Mutating a minibinder against a PadR transcription regulator domain

The target is a PadR N-terminal domain-containing protein from the Terrabacteria group: MVRPGHWGVRARVERFSEPALLLLLRERPAHGYELLEALPPLTGEARVDMGNLYRVLRALEEDGLVTSRWEAGEPGPAKRTYELTTAGRRLLDEWAAALRRSRDHIDTFLDRFEGR

The starting design is a 94-residue minibinder: GIERFIEAFRDFLKYSFNPRNIPQLRRRFREFLDALEDFVRRNGFDNEAVRFRLDNLRKFLRDIDDEDDAYDFAEFYWALLQSLRRIEERRRRQ

This is the structural model for those sequences.
Amino acid sequence: MVRPGHWGVRARVERFSEPALLLLLRERPAHGYELLEALPPLTGEARVDMGNLYRVLRALEEDGLVTSRWEAGEPGPAKRTYELTTAGRRLLDEWAAALRRSRDHIDTFLDRFEGR
Amino acid sequence: GIERFIEAFRDFLKYSFNPRNIPQLRRRFREFLDALEDFVRRNGFDNEAVRFRLDNLRKFLRDIDDEDDAYDFAEFYWALLQSLRRIEERRRRQ
């Protein structure tokens, strides 16, 4: 977000927590705290809001893109494990195709800037 | 050390944790967060990463609304304690 009264340049990939979460879960089932820790290196965002993470995960589950189950914690609290569904895998494939198109547009821009 | 916090939270989970009483849980969780924040500040664990996780938990605490939120808070708090234990153990070996 640019503050009033001055202009800053920020080249960030737009928020893509949803496809990032699907990708992480395709690799293996995971707990919420593991997803919270794994997102920044993947998305380039420095911070992940815990409440936003749970809202996205609940929305994905409501839409049938992930499932979850509770497992007993011994020692420690019960843990919720998330898993990617077949529908979630298909949506992830669509995201990958869309991201490739965006990458190609960025490459075209930068090639022209570089005089290539 | 951090083991005291782990034992206290484990005991709370075993003997006092009632996910159906959200107002009481928020009060107890706040107490745990306040004590942990004091501990990390006094003992030099108060770096940007740890502070971010504590702030994240405190923000989420205000939004706890149901049993699932309570369990999610507990899981994240526990994970932070484990991370702090690992940091403490590394410092003692150096």

The site combines helical target residues, including Y33, L36, M50, Y54 and R58, with strand residues W70, K79 and R80 and two loops. The binder's helix 3 lies along target loop R47 to D49 and the adjoining M50, while its helix 4 spans Y33, Y54, the strands and loop P75 to A78.

Every structure and outcome here comes from prediction, with nothing measured in an assay. Mutations always refer to the binder, and each variant is compared with the baseline, the best design so far.

The first variant, K59L with D68A, is predicted to weaken binding. K59 on helix 3 forms a salt bridge with target D49, and D68 on helix 4 forms one with target R80. Leucine finds no lasting partner and alanine only grazes target R58. The lost charge pairs probably explain the result, though their separate costs are unknown.

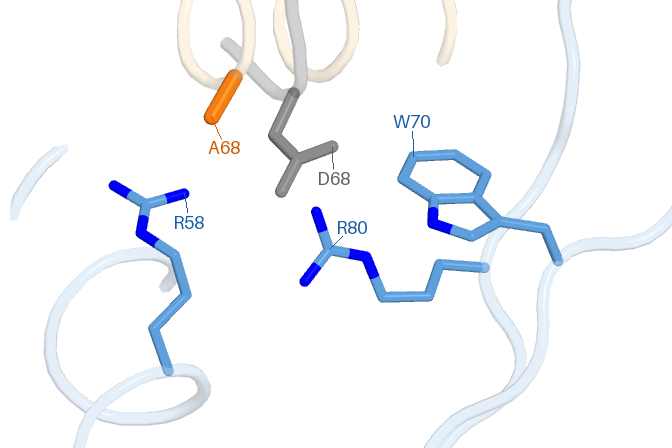
D68A beside target R58, W70 and R80, with the old side chain gray, the new one orange and target residues blue. In every panel, a dashed line is a polar contact in that particular model; the description keeps to bonds found in a majority of the models.

F76H with S83K ranks better and becomes the baseline. On helix 4, F76 sits among target G32, Y33, L36, M50 and Y54. Histidine keeps all but G32 and adds a hydrogen bond to Y54, while binder E75 gains one to the target Y33 backbone. A smaller, polar ring may suit this partly polar pocket. K83 has no steady contact here, but a contribution cannot be excluded.

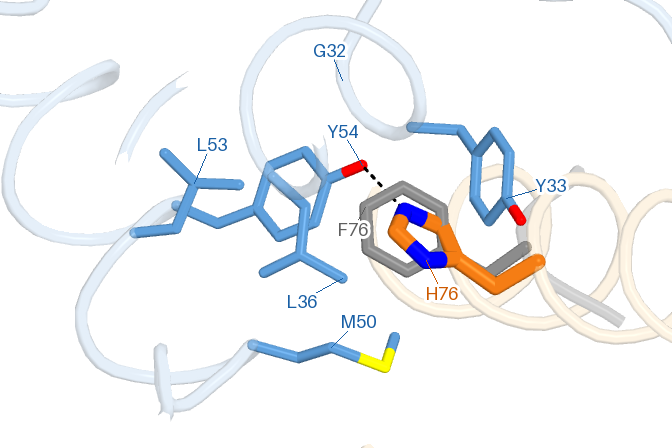
F76H among target Y33, L36, M50 and Y54.

Combining L57M and H76L gives a variant that ranks worse. Methionine at 57, on helix 3, rests against target M50 just as leucine does. Leucine at 76 loses contact with target L36 and cannot hydrogen bond to Y54, which suggests that a purely nonpolar side chain is a poorer match there.

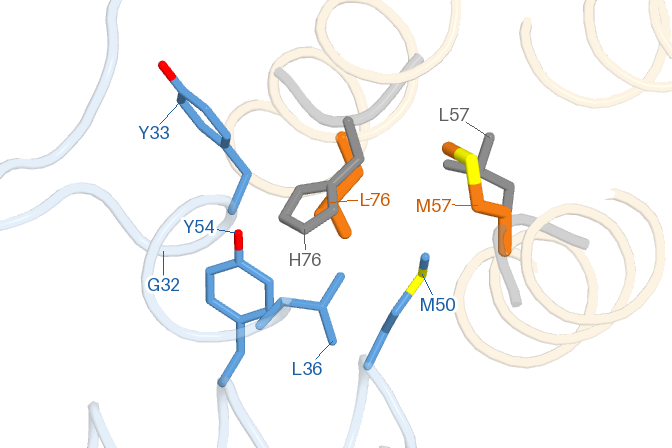
H76L and L57M with target Y33, L36, M50 and Y54.

L13W with N56W is predicted to weaken binding greatly. On helix 1, W13 keeps leucine's contacts with target G76 and P77. On helix 3, N56 hydrogen bonds to the backbone of target V48 and M50. Tryptophan retains only the M50 bond and reaches target L36 and Y54, while binder L57 and F60 lose M50. Its bulk may be displacing its neighbors.

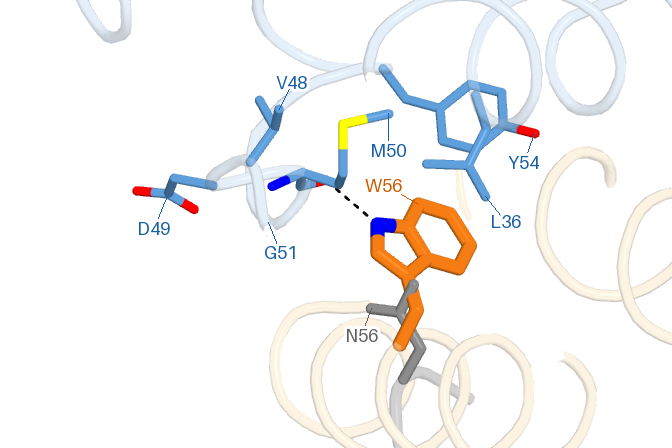
N56W near target L36, V48, M50 and Y54.

With F60V and D72Y, the ranking is about the same, so the baseline stays. Valine on helix 3 keeps target M50 but gives up G51 and Y54. Tyrosine on helix 4 still touches Y54 and adds packing and a backbone hydrogen bond with M50. These gains may offset the losses, which include binder H76's bond to target Y54 and K59's salt bridge.

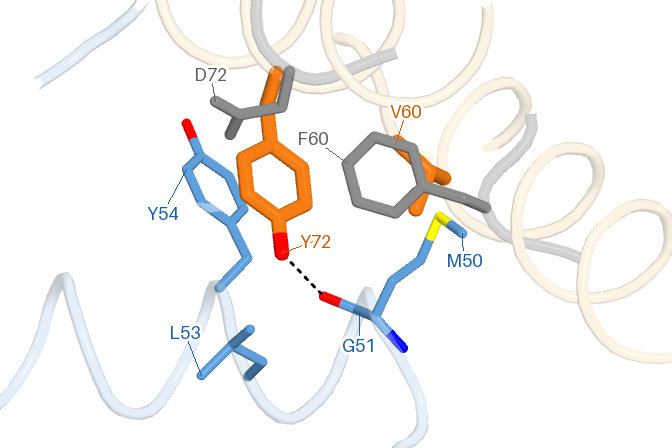
F60V and D72Y around target M50, G51 and Y54.

S16H and R30E leave predicted binding essentially unchanged. These positions, on helices 1 and 2, make no regular contact with the target before or after, so even a charge reversal has little to act on.

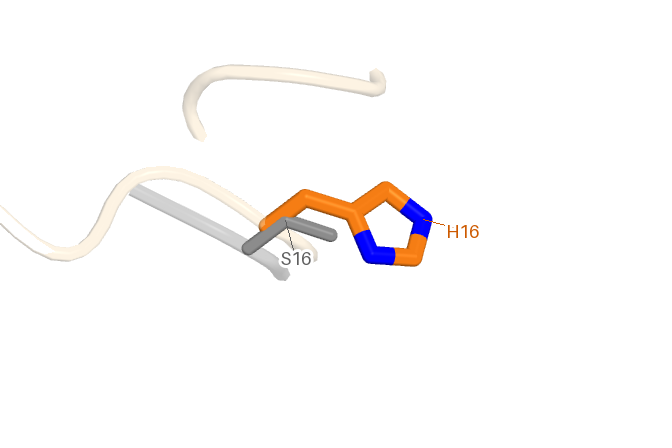
S16H, with no target residue close enough to be drawn.

The variant carrying N56M and E75D ranks far worse, and no reliable bound arrangement is predicted. Methionine lacks the amide with which N56 grips the target backbone. In the baseline, E75 on helix 4 lies against target H31, Y33 and K79, hydrogen bonding to H31 and the Y33 backbone. Aspartate may be too short for this, but either mutation could be responsible.

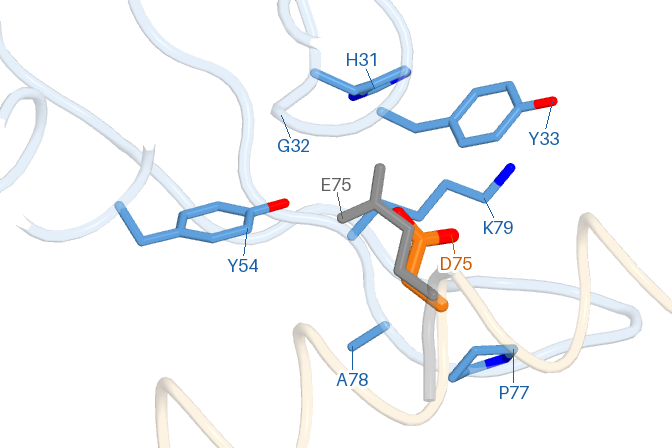
E75D with target H31, Y33 and K79.

D68E with D72I is predicted to strengthen binding, and both are carried forward. D68 pairs with target R80, whereas the longer glutamate bridges to both R58 and R80. Isoleucine at 72 keeps the contact with target Y54 and offers its ring a nonpolar surface. Better reach and better packing are both plausible contributors.

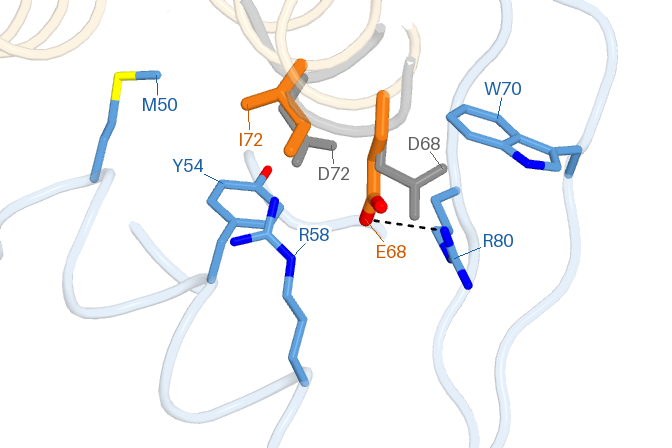
D68E and D72I facing target Y54, R58 and R80.

Next, L57F with E75Q ranks worse. Phenylalanine keeps the contact with target M50 and adds no other. Glutamine stays against target K79 but loses Y33. Since it is nearly the same size as glutamate, the missing negative charge beside that lysine is a reasonable suspect.

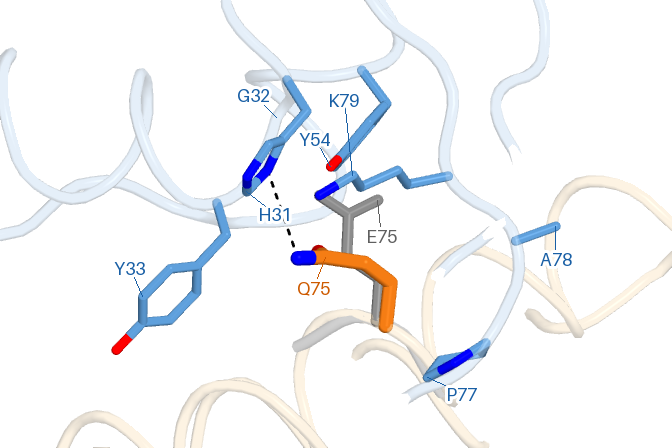
E75Q near target Y33 and K79.

R53Y with L80F makes little difference to the ranking. R53 on helix 3 has a salt bridge with target E37 and a hydrogen bond to Y33, and tyrosine trades them for packing against L36. Position 80 on helix 4 stays out of contact. The arginine's polar links appear replaceable.

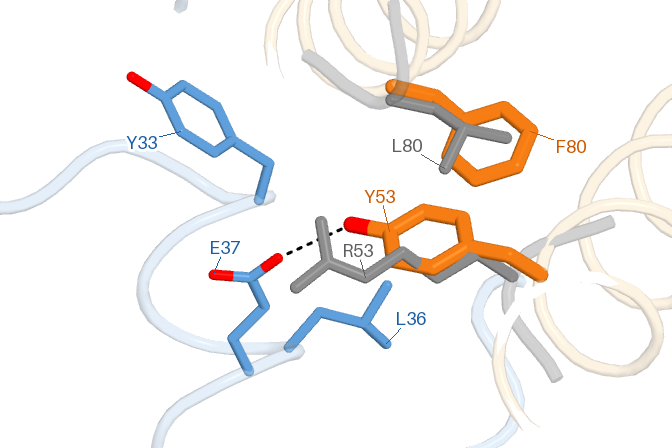
R53Y and L80F with target Y33, L36 and E37.

A large loss in binding is predicted for E68Y with W78L. Tyrosine lies against target R58, W70 and R80 and hydrogen bonds to Y82, but forfeits the salt bridges. W78 on helix 4 covers target P75, G76 and P77, whereas leucine reaches only P77. The new contacts seem unable to make up for the lost charge and loop coverage.

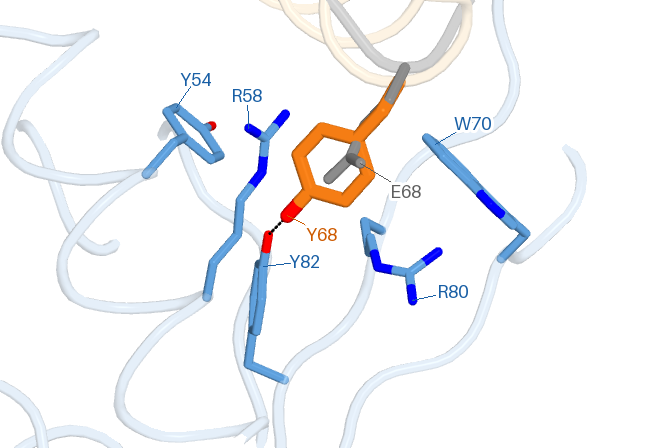
E68Y among target R58, W70, R80 and Y82.

I72E with H76N ranks level with the baseline. Glutamate still rests on target Y54, so position 72 need not be hydrophobic. Asparagine at 76 loses target L36, as leucine does, but preserves the hydrogen bond to Y54. That contrast hints that polarity matters more here than a ring.

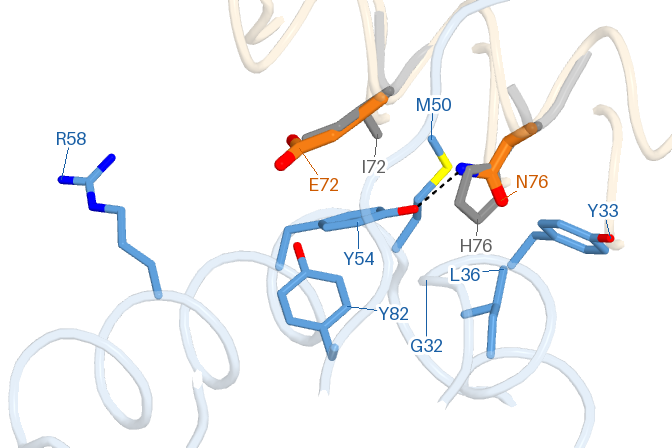
H76N and I72E near target Y33, M50 and Y54.

Pairing F60M with E68I ranks far worse. Methionine keeps target M50 and swaps G51 for Y54. Isoleucine touches only target W70, leaving both arginines without this acidic partner. Binder N56 also loses its bond to target V48. Because an earlier variant tolerates valine at 60, the lost charge at 68 is the likelier cause.

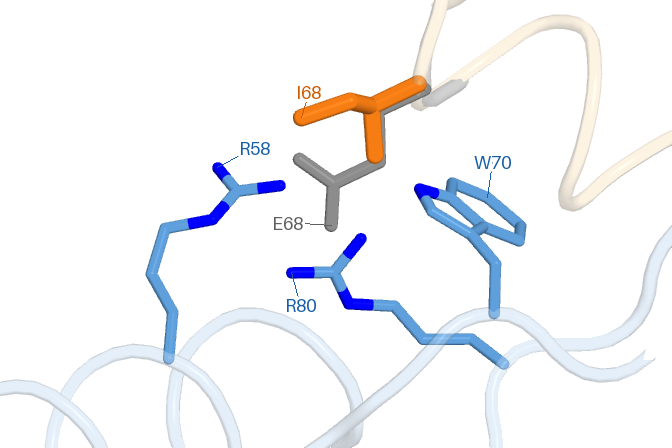
E68I beside target R58, W70 and R80.

For F52I with I72V, predicted binding hardly moves. Isoleucine on helix 3 keeps target R47 but loses V48, and valine still meets Y54. Binder E68 and D69 both lose their salt bridges to target R58 with no evident penalty, so the link from E68 to target R80 may be the more important one.

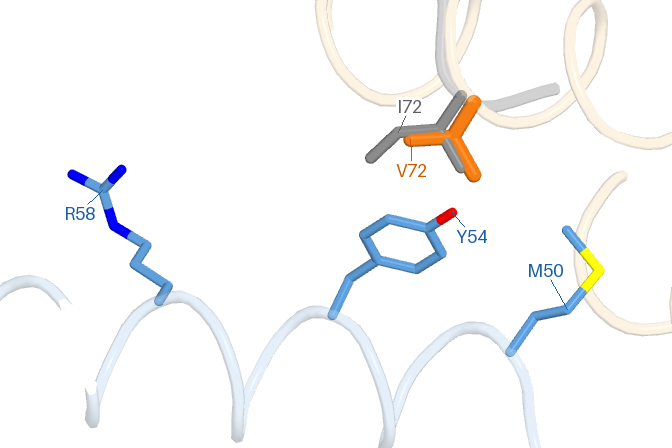
I72V next to target M50, Y54 and R58.

I72L with E75K ranks far worse, and the model cannot place this binder with confidence. Leucine is a conservative change at a position facing target Y54 that has accepted varied side chains. Lysine at 75 would put a positive charge where glutamate lies against target K79, making repulsion the more likely explanation.

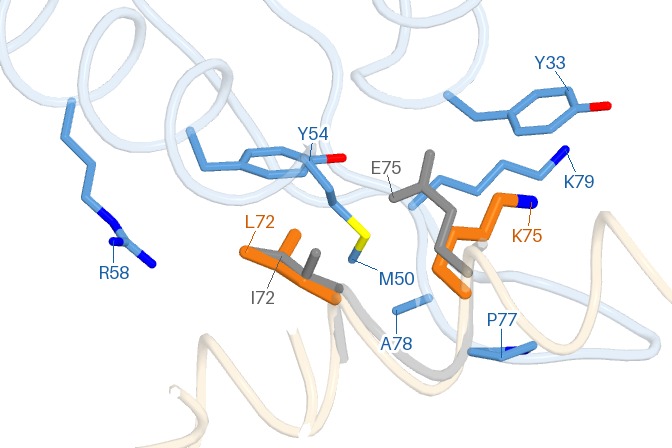
E75K and I72L with target Y33, Y54 and K79.

R53Q, together with L80F again, ranks much like the baseline. Glutamine only brushes target E37, giving up the salt bridge and the bond to Y33, and F80 again has no stable contact. This supports the idea that position 53 contributes little.

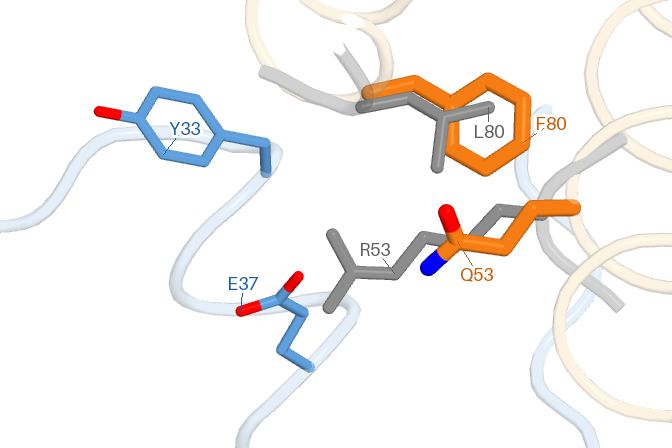
R53Q and L80F with target Y33 and E37.

F52W with Y71M is predicted to strengthen binding and becomes the baseline. Tryptophan keeps target R47 and exchanges V48 for L36, its larger ring linking the loop to a helical hydrophobic surface. Methionine on helix 4 keeps target W70 but releases A78, and binder E75 gains a hydrogen bond to the target R80 backbone. That bond also appears in variants that do not improve, so the new packing may matter more.

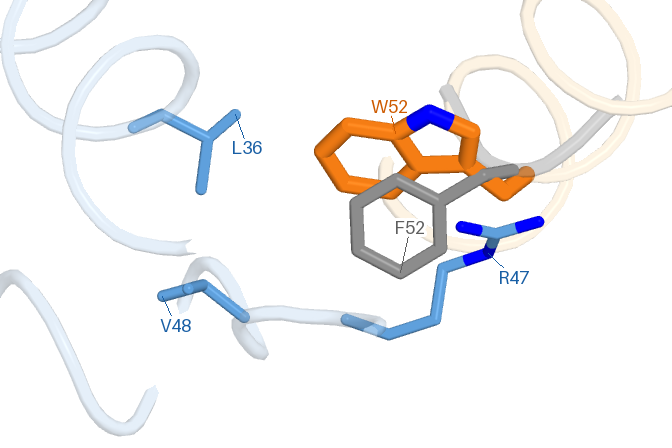
F52W among target L36, R47 and V48.

E68V with E75G ranks far worse. Valine makes only glancing contact with target W70 and R80 in place of the salt bridges. Glycine loses target K79 and the R80 backbone bond, merely skimming P77. Both acids leave a basic patch at once, and glycine may also loosen helix 4.

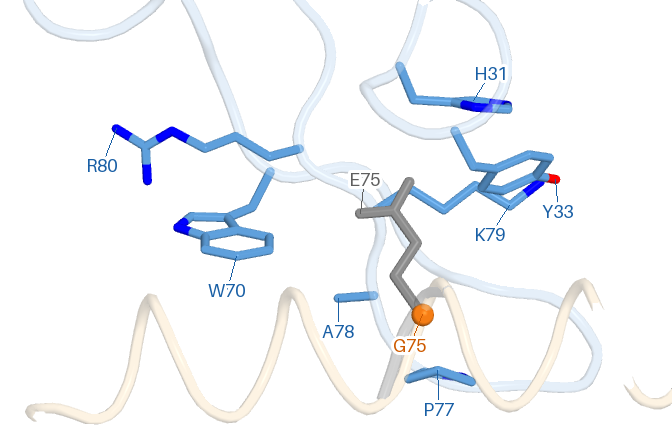
E75G near target P77, K79 and R80.

E75R with H76W is predicted to weaken binding sharply. Arginine hydrogen bonds to the target P77 backbone but brings its positive charge close to K79. Tryptophan touches target G32, M50 and L53 while losing Y33, L36 and Y54, and binder W52 and N56 also lose contacts. Repulsion and crowding probably both contribute.

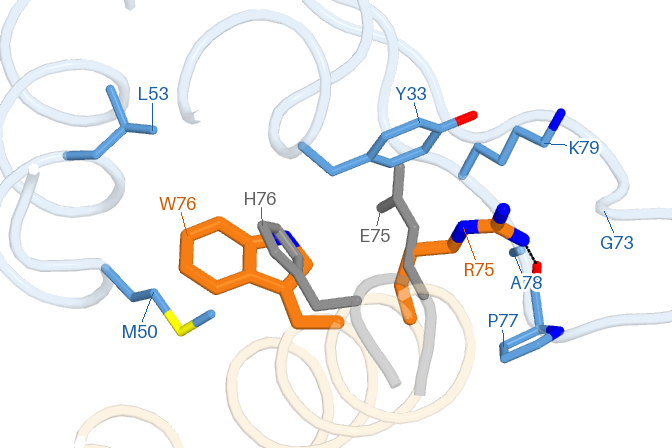
E75R and H76W with target Y33, M50, L53, P77 and K79.

The best design overall carries F52W, D68E, Y71M, D72I, F76H and S83K, and ranks far better than the start. Its confidently predicted interface also shows salt bridges from binder E48 to target R47 and from binder K83 to target E37.

The final sequence is: GIERFIEAFRDFLKYSFNPRNIPQLRRRFREFLDALEDFVRRNGFDNEAVRWRLDNLRKFLRDIDDEEDAMIFAEHYWALLQKLRRIEERRRRQ

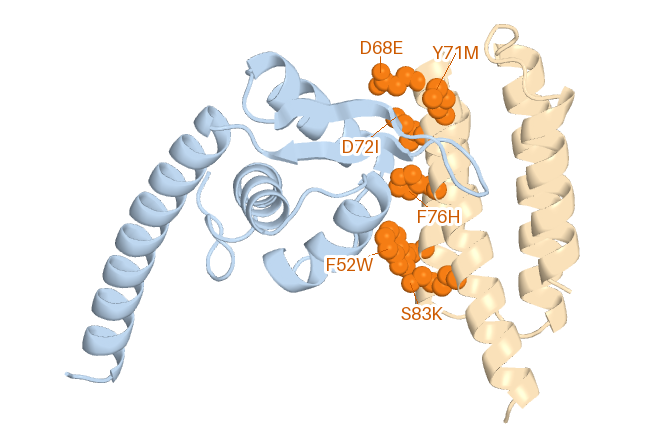
The final complex, with the target pale blue, the binder pale orange and side chains that differ from the start as orange spheres.

Because the mutations come in pairs, the preference at any one position remains an inference. The predictions most consistently favor glutamate at binder position 68, facing target R80 and R58, and at 75, beside target K79. They also favor a modestly sized polar residue at 76 that can hydrogen bond to target Y54, and asparagine at 56 against the backbone of target V48 and M50.

Around these anchors, the favored packing comes from W52 on target L36 and R47, M71 on target W70, and W78 across target P75 to P77. Positions 53 and 72 appear tolerant, and 16, 30 and 80 lie outside the interface. The predictions argue against removing the charge at 68, against shortening, neutralizing or reversing the acid at 75, and against large hydrophobic side chains at 56 or 76.